# Antibody Fv design against an archaeal DUF2249 domain-containing protein

Target sequence: MERLDVRGLPHPERPPLVMKKLQEHGELELIVEVEPKPLMAMLKEKGYVCESKFDGEKWIVRIRRA

Starting Fv: VH: QVQLQQSGPELVRPGVSVKISCKGSGYNAKYSDSHWVKQSHAESLEWIGVIIPYNGKANYNQKFKDKATMTVDISSSTAYLELARLTSEDSAIYYCARYDPDDPSSDYWGQGTLVTVSS VL: DIVMTQTPKFLLVSAGDKVTITCKASQSIIIALTWYQQKPGQSPKLLIYYTDYRATGVPDRFTGSGYGTDFTFTISTVQAEDLAVYFCQQQNRSPYTFGGGTKVEIK

Backbone model:
């Protein structure tokens, strides 16, 4: 699964980059500082399934086409 | 409720520096990117840069790299914009804006700080 | 830098008219387009983020669309309170450049 770590990236740049990676790979493991509920909501509207988990340090979001 | 309060107007002579503050409340400063925008007139907005409190990195519009210095004090929820070696071309209203990663459907802008550089 | 070309620069319309504003990016910004409203004497206010999502409290008459380089902002039935300058901004790649603005006046 393609992995993308966006911690420290300016927030406005994150959704376009995530969508580009999903178009290229169909699925994505996303690493972020804070659970990205608004981005997950946007992705669900576009037909993706998102699963998030905090590992004690960071949020990991696994994204795939439904 | 998120609120951003900027420091008051500045009237300065050419060649000096000014430092504008932007104090926020009602949000998590550690994760909120702070942006600065220059408005020279009603139809001219220019993005100066963003400072990211998570790693302390600033990303500048190259046009402003030798003019502007952005800093943030997370403990006081205050972002700063310092403008160096002012000329009349720096006369403008300067805005801070903050992006809340938990609520991108709302933005937060300061009231603006007028900087006037007079000879 | 990504150049944002915003048209028209000025609109004089009647209440109830449809307003259409266009922004063209010099290279693809995917969906990273934001629309702001700035009323006289006020700070900019977010209307639309990521091309077509309305900000909190923004009425349904404000809509956005587009992808890549061509973006459209629409006020379906303009009202007197919509008198403002409207700006687009791309946030895909630093520097996050603005369009030149559109002044909307209501006669």
């Amino acid at each position: 699964m393609e992995r993308l770590d966006v911690r420290g990236l300016p927030h406005p740049e994150r959704p376009p980059l995530v969508m580009k990676k999903l178009q290229e790979h169909g699925e994505l493991e996303l690493i972020v500082e804070v659970e990205p509920k608004p981005l997950m909501a946007m992705l669900k509207e576009k037909g993706y399934v998102c699963e998030s988990k905090f590992d004690g340090e960071k949020w990991i979001v696994r994204i795939r086409r439904a | 409720q998120v609120q951003l309060q900027q420091s008051g107007p500045e009237l300065v002579r050419p060649g000096v520096s000014v430092k504008i503050s932007c104090k926020g409340s009602g949000y998590n400063a550690k994760y909120s990117d702070s942006h600065w925008v220059k408005q020279s007139h009603a139809e001219s907005l220019e993005w100066i840069g963003v400072i990211i409190p998570y790693n302390g990195k600033a990303n500048y519009n190259q046009k402003f790299k030798d003019k502007a210095t952005m800093t943030v004090d997370i403990s006081s929820s205050t972002a700063y914009l310092e403008l160096a070696r002012l000329t009349s071309e720096d006369s403008a209203i300067y805005y801070c804006a903050r992006y809340d990663p938990d609520d991108p459907s709302s933005d937060y802008w300061g009231q603006g700080t007028l900087v006037t550089v007079s000879s | 830098d990504i150049v944002m070309t915003q048209t028209p620069k000025f609109l004089l319309v009647s209440a109830g008219d449809k307003v259409t504003i266009t922004c063209k990016a010099s290279q693809s910004i995917i969906i990273a387009l934001t629309w702001y409203q700035q009323k006289p004497g006020q700070s900019p206010k977010l209307l639309i983020y990521y091309t077509d999502y309305r900000a909190t409290g923004v009425p349904d008459r404000f809509t956005g669309s587009g992808y890549g380089t061509d973006f459209t902002f629409t006020i379906s039935t303009v009202q007197a309170e919509d008198l403002a300058v409207y700006f687009c901004q791309q946030q895909n790649r630093s520097p996050y450049t603005f369009g030149g603005g559109t002044k909307v006046e209501i006669k």

The site on this DUF2249 protein centred on the R7–P10 loop and the proline-rich helical stretch running from H11 through P16 toward Q23. Beside them lay E33–E35 and a helix carrying P38, M42 and E45. The heavy chain (HC) mainly covered the loops and H11, and the light chain (LC) the helices.

Binder residues are marked HC or LC, and unmarked residues outside a named change belong to the target. Numbering is sequential along each chain. All structures and binding effects were computed from predicted models of the interface, and none was measured.

## Trial 1: LC S94→A

LC S94, in CDR-L3, only grazed E13. As long as LC S94→A was included, the binder was predicted to track the starting design closely. Alanine brushed E13 in the same way, suggesting that the serine hydroxyl contributed little. The change was not kept.

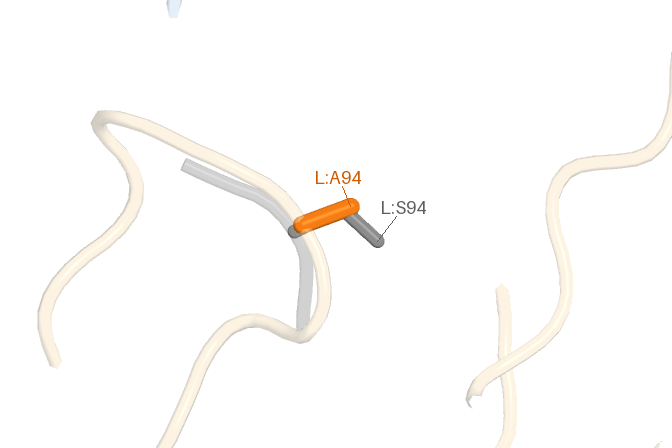
LC S94→A, with the old side chain gray and the new one orange; target residues are blue in close-ups, but none lies near enough to appear here. These views use one predicted model apiece and draw its polar contacts as dashes; the description keeps to bonds found in a majority of the models.

## Trial 2: LC S94→N

The same serine on the fringe of E13 became asparagine. With LC S94→N, the models suggested, the binder might well bind more avidly, and this design became the current lead. Asparagine still hardly reached E13. Elsewhere, HC V50 gained contact with P10 and HC Y54 lost contact with G8, but these shifts did not clearly explain the gain.

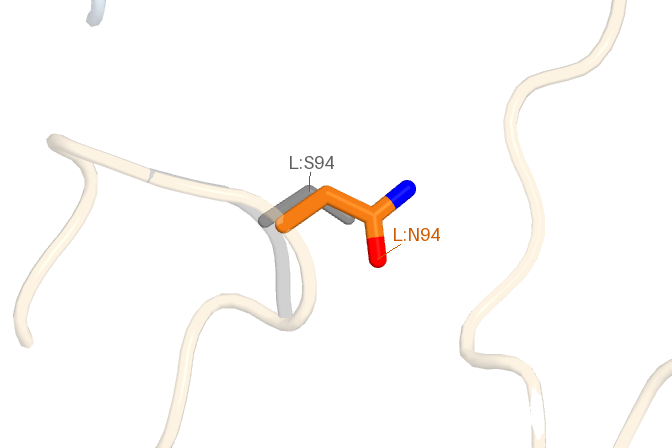
LC S94→N, with no target residue near enough to be drawn.

## Trial 3: LC I31→F

LC I31, in CDR-L1, rested against M19. The binder bearing LC I31→F outperformed the current lead in the prediction and replaced it. Phenylalanine kept M19 and also reached P15 and P16. Its flat ring probably covered this nonpolar patch more fully, as aromatic faces pair well with proline and methionine.

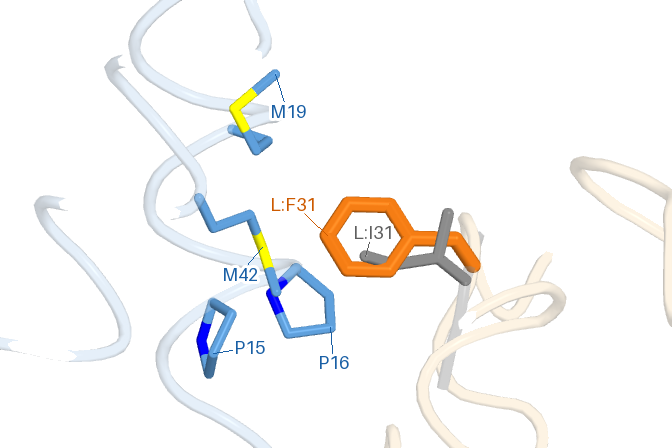
LC I31→F beside target P15, P16, M19 and M42.

## Trial 4: HC D102→I

HC D102, in CDR-H3, skimmed P38. The affinity prediction for HC D102→I showed no real departure from the current lead. Isoleucine made the same marginal contact, probably burying too little surface to matter. Aspartate stayed.

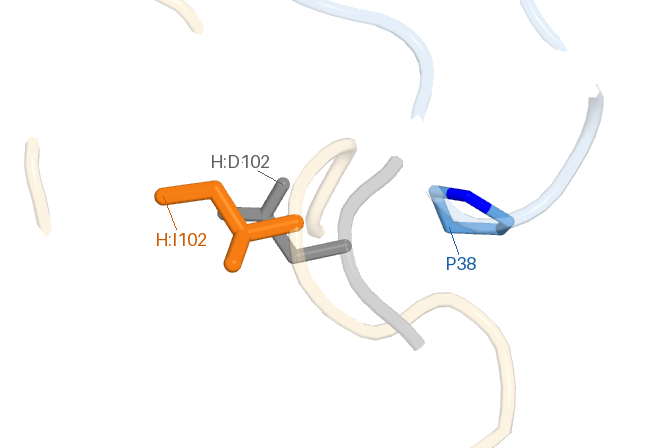
HC D102→I near target P38.

## Trial 5: LC F31→Y

LC F31 lay across P15, P16 and M19. The predicted effect of LC F31→Y on affinity was detrimental. Tyrosine held no stable contact with the target, and LC Y50 lost its hydrogen bond to the P12 backbone. The added hydroxyl may have been too long or too polar for the patch. Phenylalanine was retained.

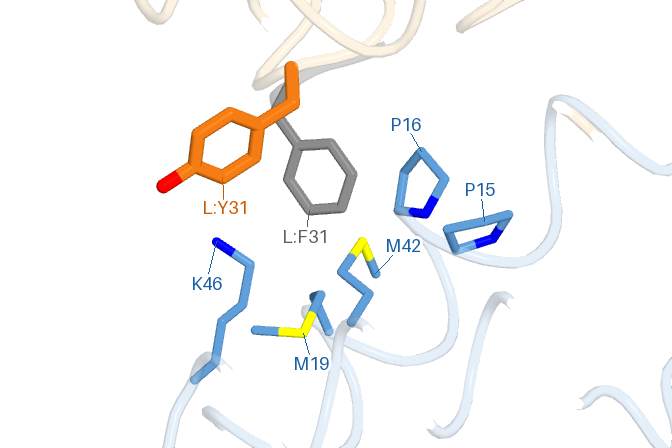
LC F31→Y with target P15, P16, M19, M42 and K46.

## Trial 6: HC D102→Y

Tyrosine replaced the aspartate at the edge of P38. In summary, HC D102→Y was computed to be neutral. The new ring and HC P101 both met V34, and HC Y31 gained a backbone hydrogen bond with H11, while HC D33 lost its bond to the H11 side chain. Gains and losses may have cancelled, and the change was set aside.

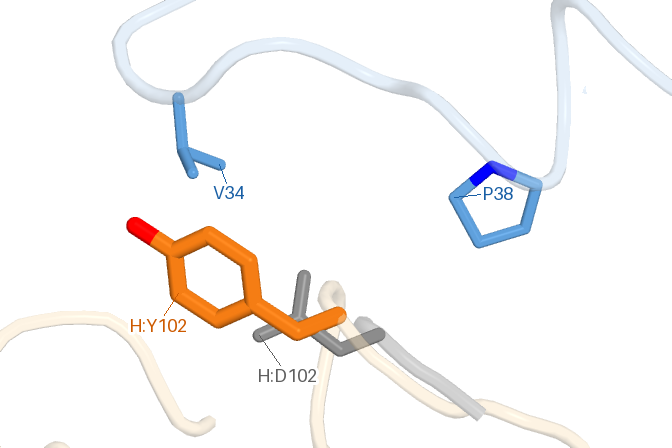
HC D102→Y near target V34 and P38.

## Trial 7: HC D33→N

HC D33, in CDR-H1, sat against H11 and hydrogen-bonded to both its side chain and its backbone. With HC D33→N included, the binder was expected to fall far below the current lead, so aspartate stayed.

Asparagine kept only the side-chain bond. The LC Y50 hydrogen bond moved from the backbone of P12 to that of H11, and HC Y54 lost R7. A carboxylate accepts hydrogen bonds through both oxygens, whereas a neutral amide swaps one for a donor, which probably weakened the hold on H11.

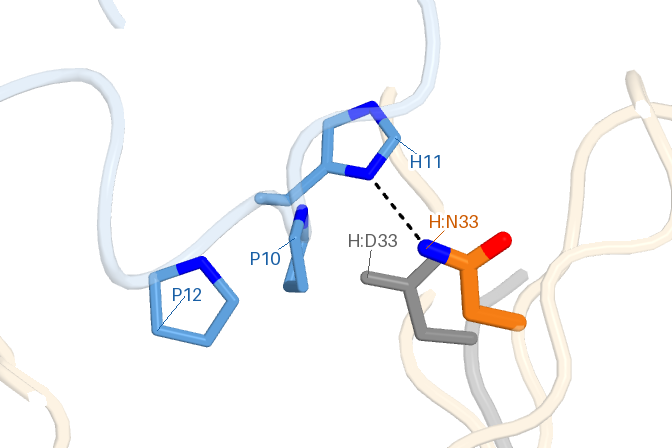
HC D33→N with target P10, H11 and P12.

## Trial 8: LC F31→W

The phenylalanine covering P15, P16 and M19 was enlarged to tryptophan. With LC F31→W, the models indicated, the binder might well bind far less avidly, and the change was dropped.

Tryptophan kept those contacts and added M42, but LC I30 lost P16 and LC Y50 again lost its bond to the P12 backbone. As tyrosine also broke that bond, anything larger than phenylalanine may have displaced its neighbours.

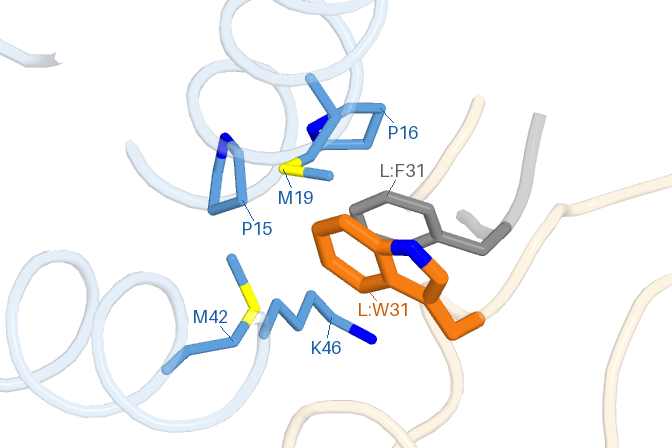
LC F31→W among target P15, P16, M19, M42 and K46.

## Trial 9: LC Q91→I

LC Q91, in CDR-L3, pressed against P12. The binder bearing LC Q91→I underperformed the current lead by a wide predicted margin. Isoleucine still touched P12, so the contacts did not explain the loss. Its branched shape or lack of an amide may have disturbed the binder's own loops. Glutamine was retained.

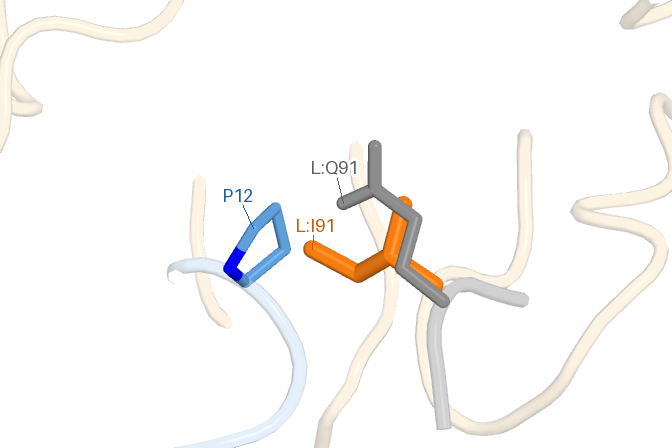
LC Q91→I next to target P12.

## Trial 10: HC I52→V

HC I52, in CDR-H2, lay against G8 and P10. The computed affinity for HC I52→V was an improvement, making this design the current lead. Valine touched the same residues. Being one carbon smaller, it may have let the target loop settle closer, though the contacts themselves showed no cause.

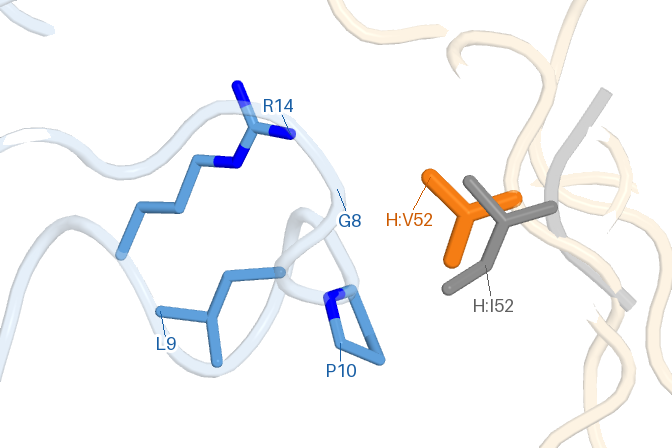
HC I52→V with target G8, L9, P10 and R14.

## Trial 11: HC D102→I

This change was retested on the current lead, where HC D102 lightly brushed E35 and P38. No effect on affinity was expected from HC D102→I. Isoleucine now reached V34, while LC Y50 lost its nonpolar contact with P12. As with tyrosine here, reaching V34 seemed to bring no net benefit, and aspartate remained.

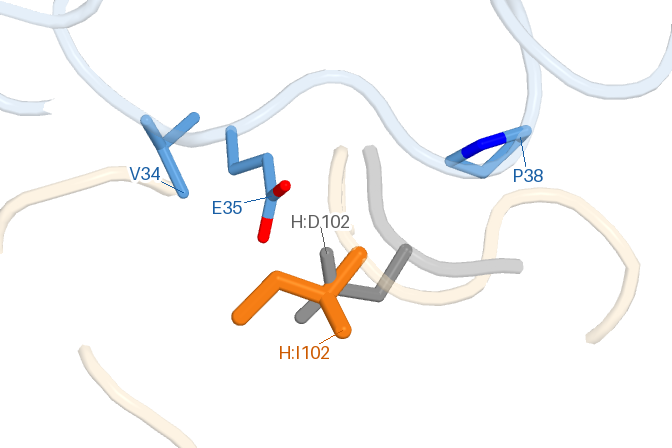
HC D102→I near target V34, E35 and P38.

## Trial 12: LC I30→L

LC I30, in CDR-L1, leaned on P16. Overall, LC I30→L was predicted to be a neutral change. Leucine kept the contact, suggesting that either aliphatic shape could serve. The change was not carried forward.

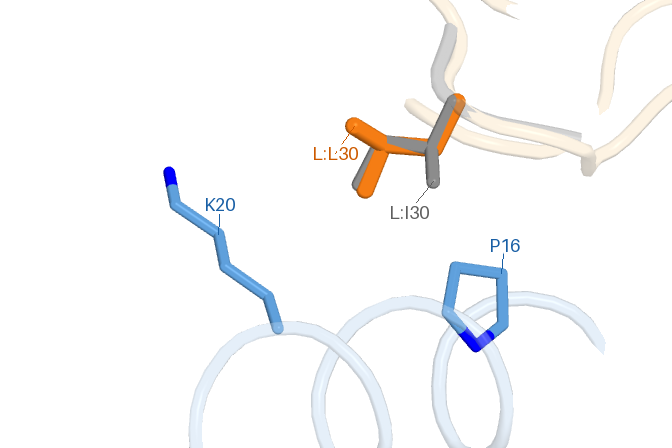
LC I30→L beside target P16 and K20.

## Trial 13: LC Y96→F

LC Y96, in CDR-L3, lay against E13 and hydrogen-bonded to it. As long as LC Y96→F was present, the binder was expected to underperform the current lead. Phenylalanine touched E13 and P10 but could not form the bond, and LC Y50 lost its nonpolar contact with P12. The added P10 contact apparently could not replace a hydroxyl paired with glutamate, so tyrosine stayed.

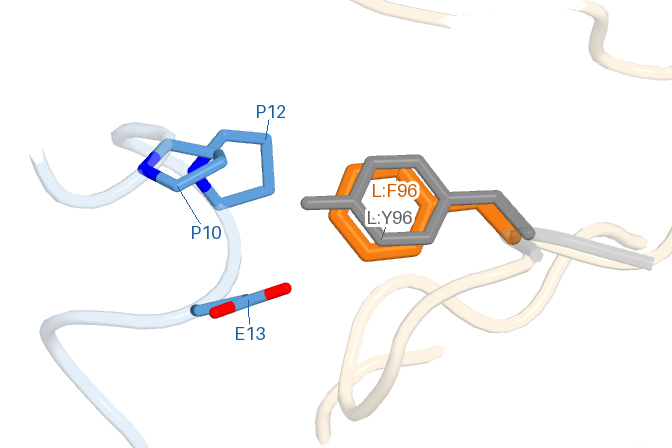
LC Y96→F with target P10, P12 and E13.

## Trial 14: HC Y54→L

HC Y54, in CDR-H2, spanned R7, G8 and E33. With HC Y54→L, the prediction was that the binder might well bind less avidly. Leucine reached only E33. HC Y31 also gained contact there, but LC Y50 lost its bond to the P12 backbone. A broad ring probably suited the arginine and the exposed glycine backbone better. The change was discarded.

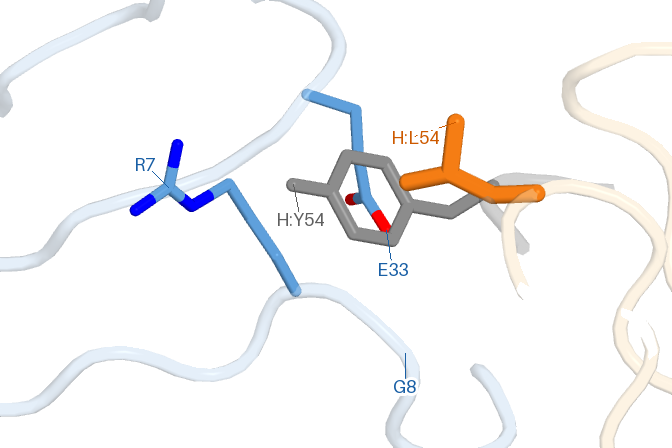
HC Y54→L with target R7, G8 and E33.

## Trial 15: LC Y53→F

LC Y53, in CDR-L2, contacted M42 and hydrogen-bonded to E45. The binder bearing LC Y53→F fell short of the current lead in the models. Phenylalanine preserved the M42 contact, so the lost bond to E45 was the likely cost. Tyrosine was kept.

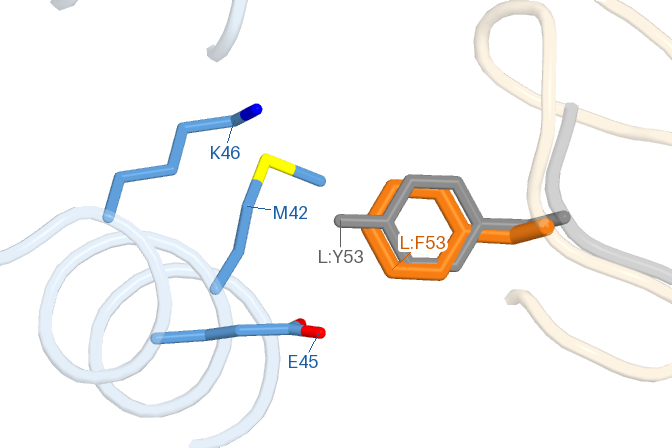
LC Y53→F beside target M42, E45 and K46.

## The best design

The best design combined LC S94→N, LC I31→F and HC I52→V. It was predicted to bind far better than the starting Fv, with moderate confidence in the modelled interface.

Final Fv: VH: QVQLQQSGPELVRPGVSVKISCKGSGYNAKYSDSHWVKQSHAESLEWIGVIVPYNGKANYNQKFKDKATMTVDISSSTAYLELARLTSEDSAIYYCARYDPDDPSSDYWGQGTLVTVSS VL: DIVMTQTPKFLLVSAGDKVTITCKASQSIIFALTWYQQKPGQSPKLLIYYTDYRATGVPDRFTGSGYGTDFTFTISTVQAEDLAVYFCQQQNRNPYTFGGGTKVEIK

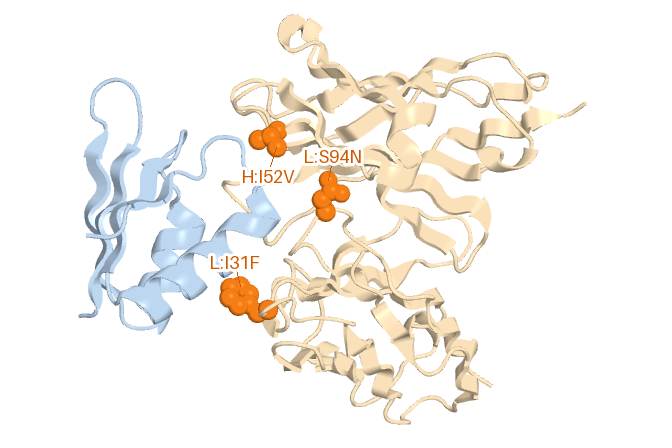
The final complex, with the target pale blue, the binder pale orange and side chains that differ from the start as orange spheres.

## What the target wants

The predictions favored polar anchors around a closely fitted nonpolar centre: aspartate at HC 33 for H11, and tyrosine hydroxyls at LC 96 and LC 53 for E13 and E45. Phenylalanine at LC 31 best suited the P15/P16/M19 patch, while valine at HC 52 and tyrosine at HC 54 suited the R7–P10 loop. Glutamine at LC 91 and asparagine at LC 94 were also preferred, for less clear reasons.

LC Y50 was never changed, but every variant that lost its bond to the P12 backbone had weaker predicted binding. HC 102 and LC 30 tolerated the changes tried without gain. The models argued against enlarging LC 31 beyond phenylalanine, neutralizing HC D33, removing the glutamate-facing hydroxyls, or putting isoleucine at LC 91 or leucine at HC 54.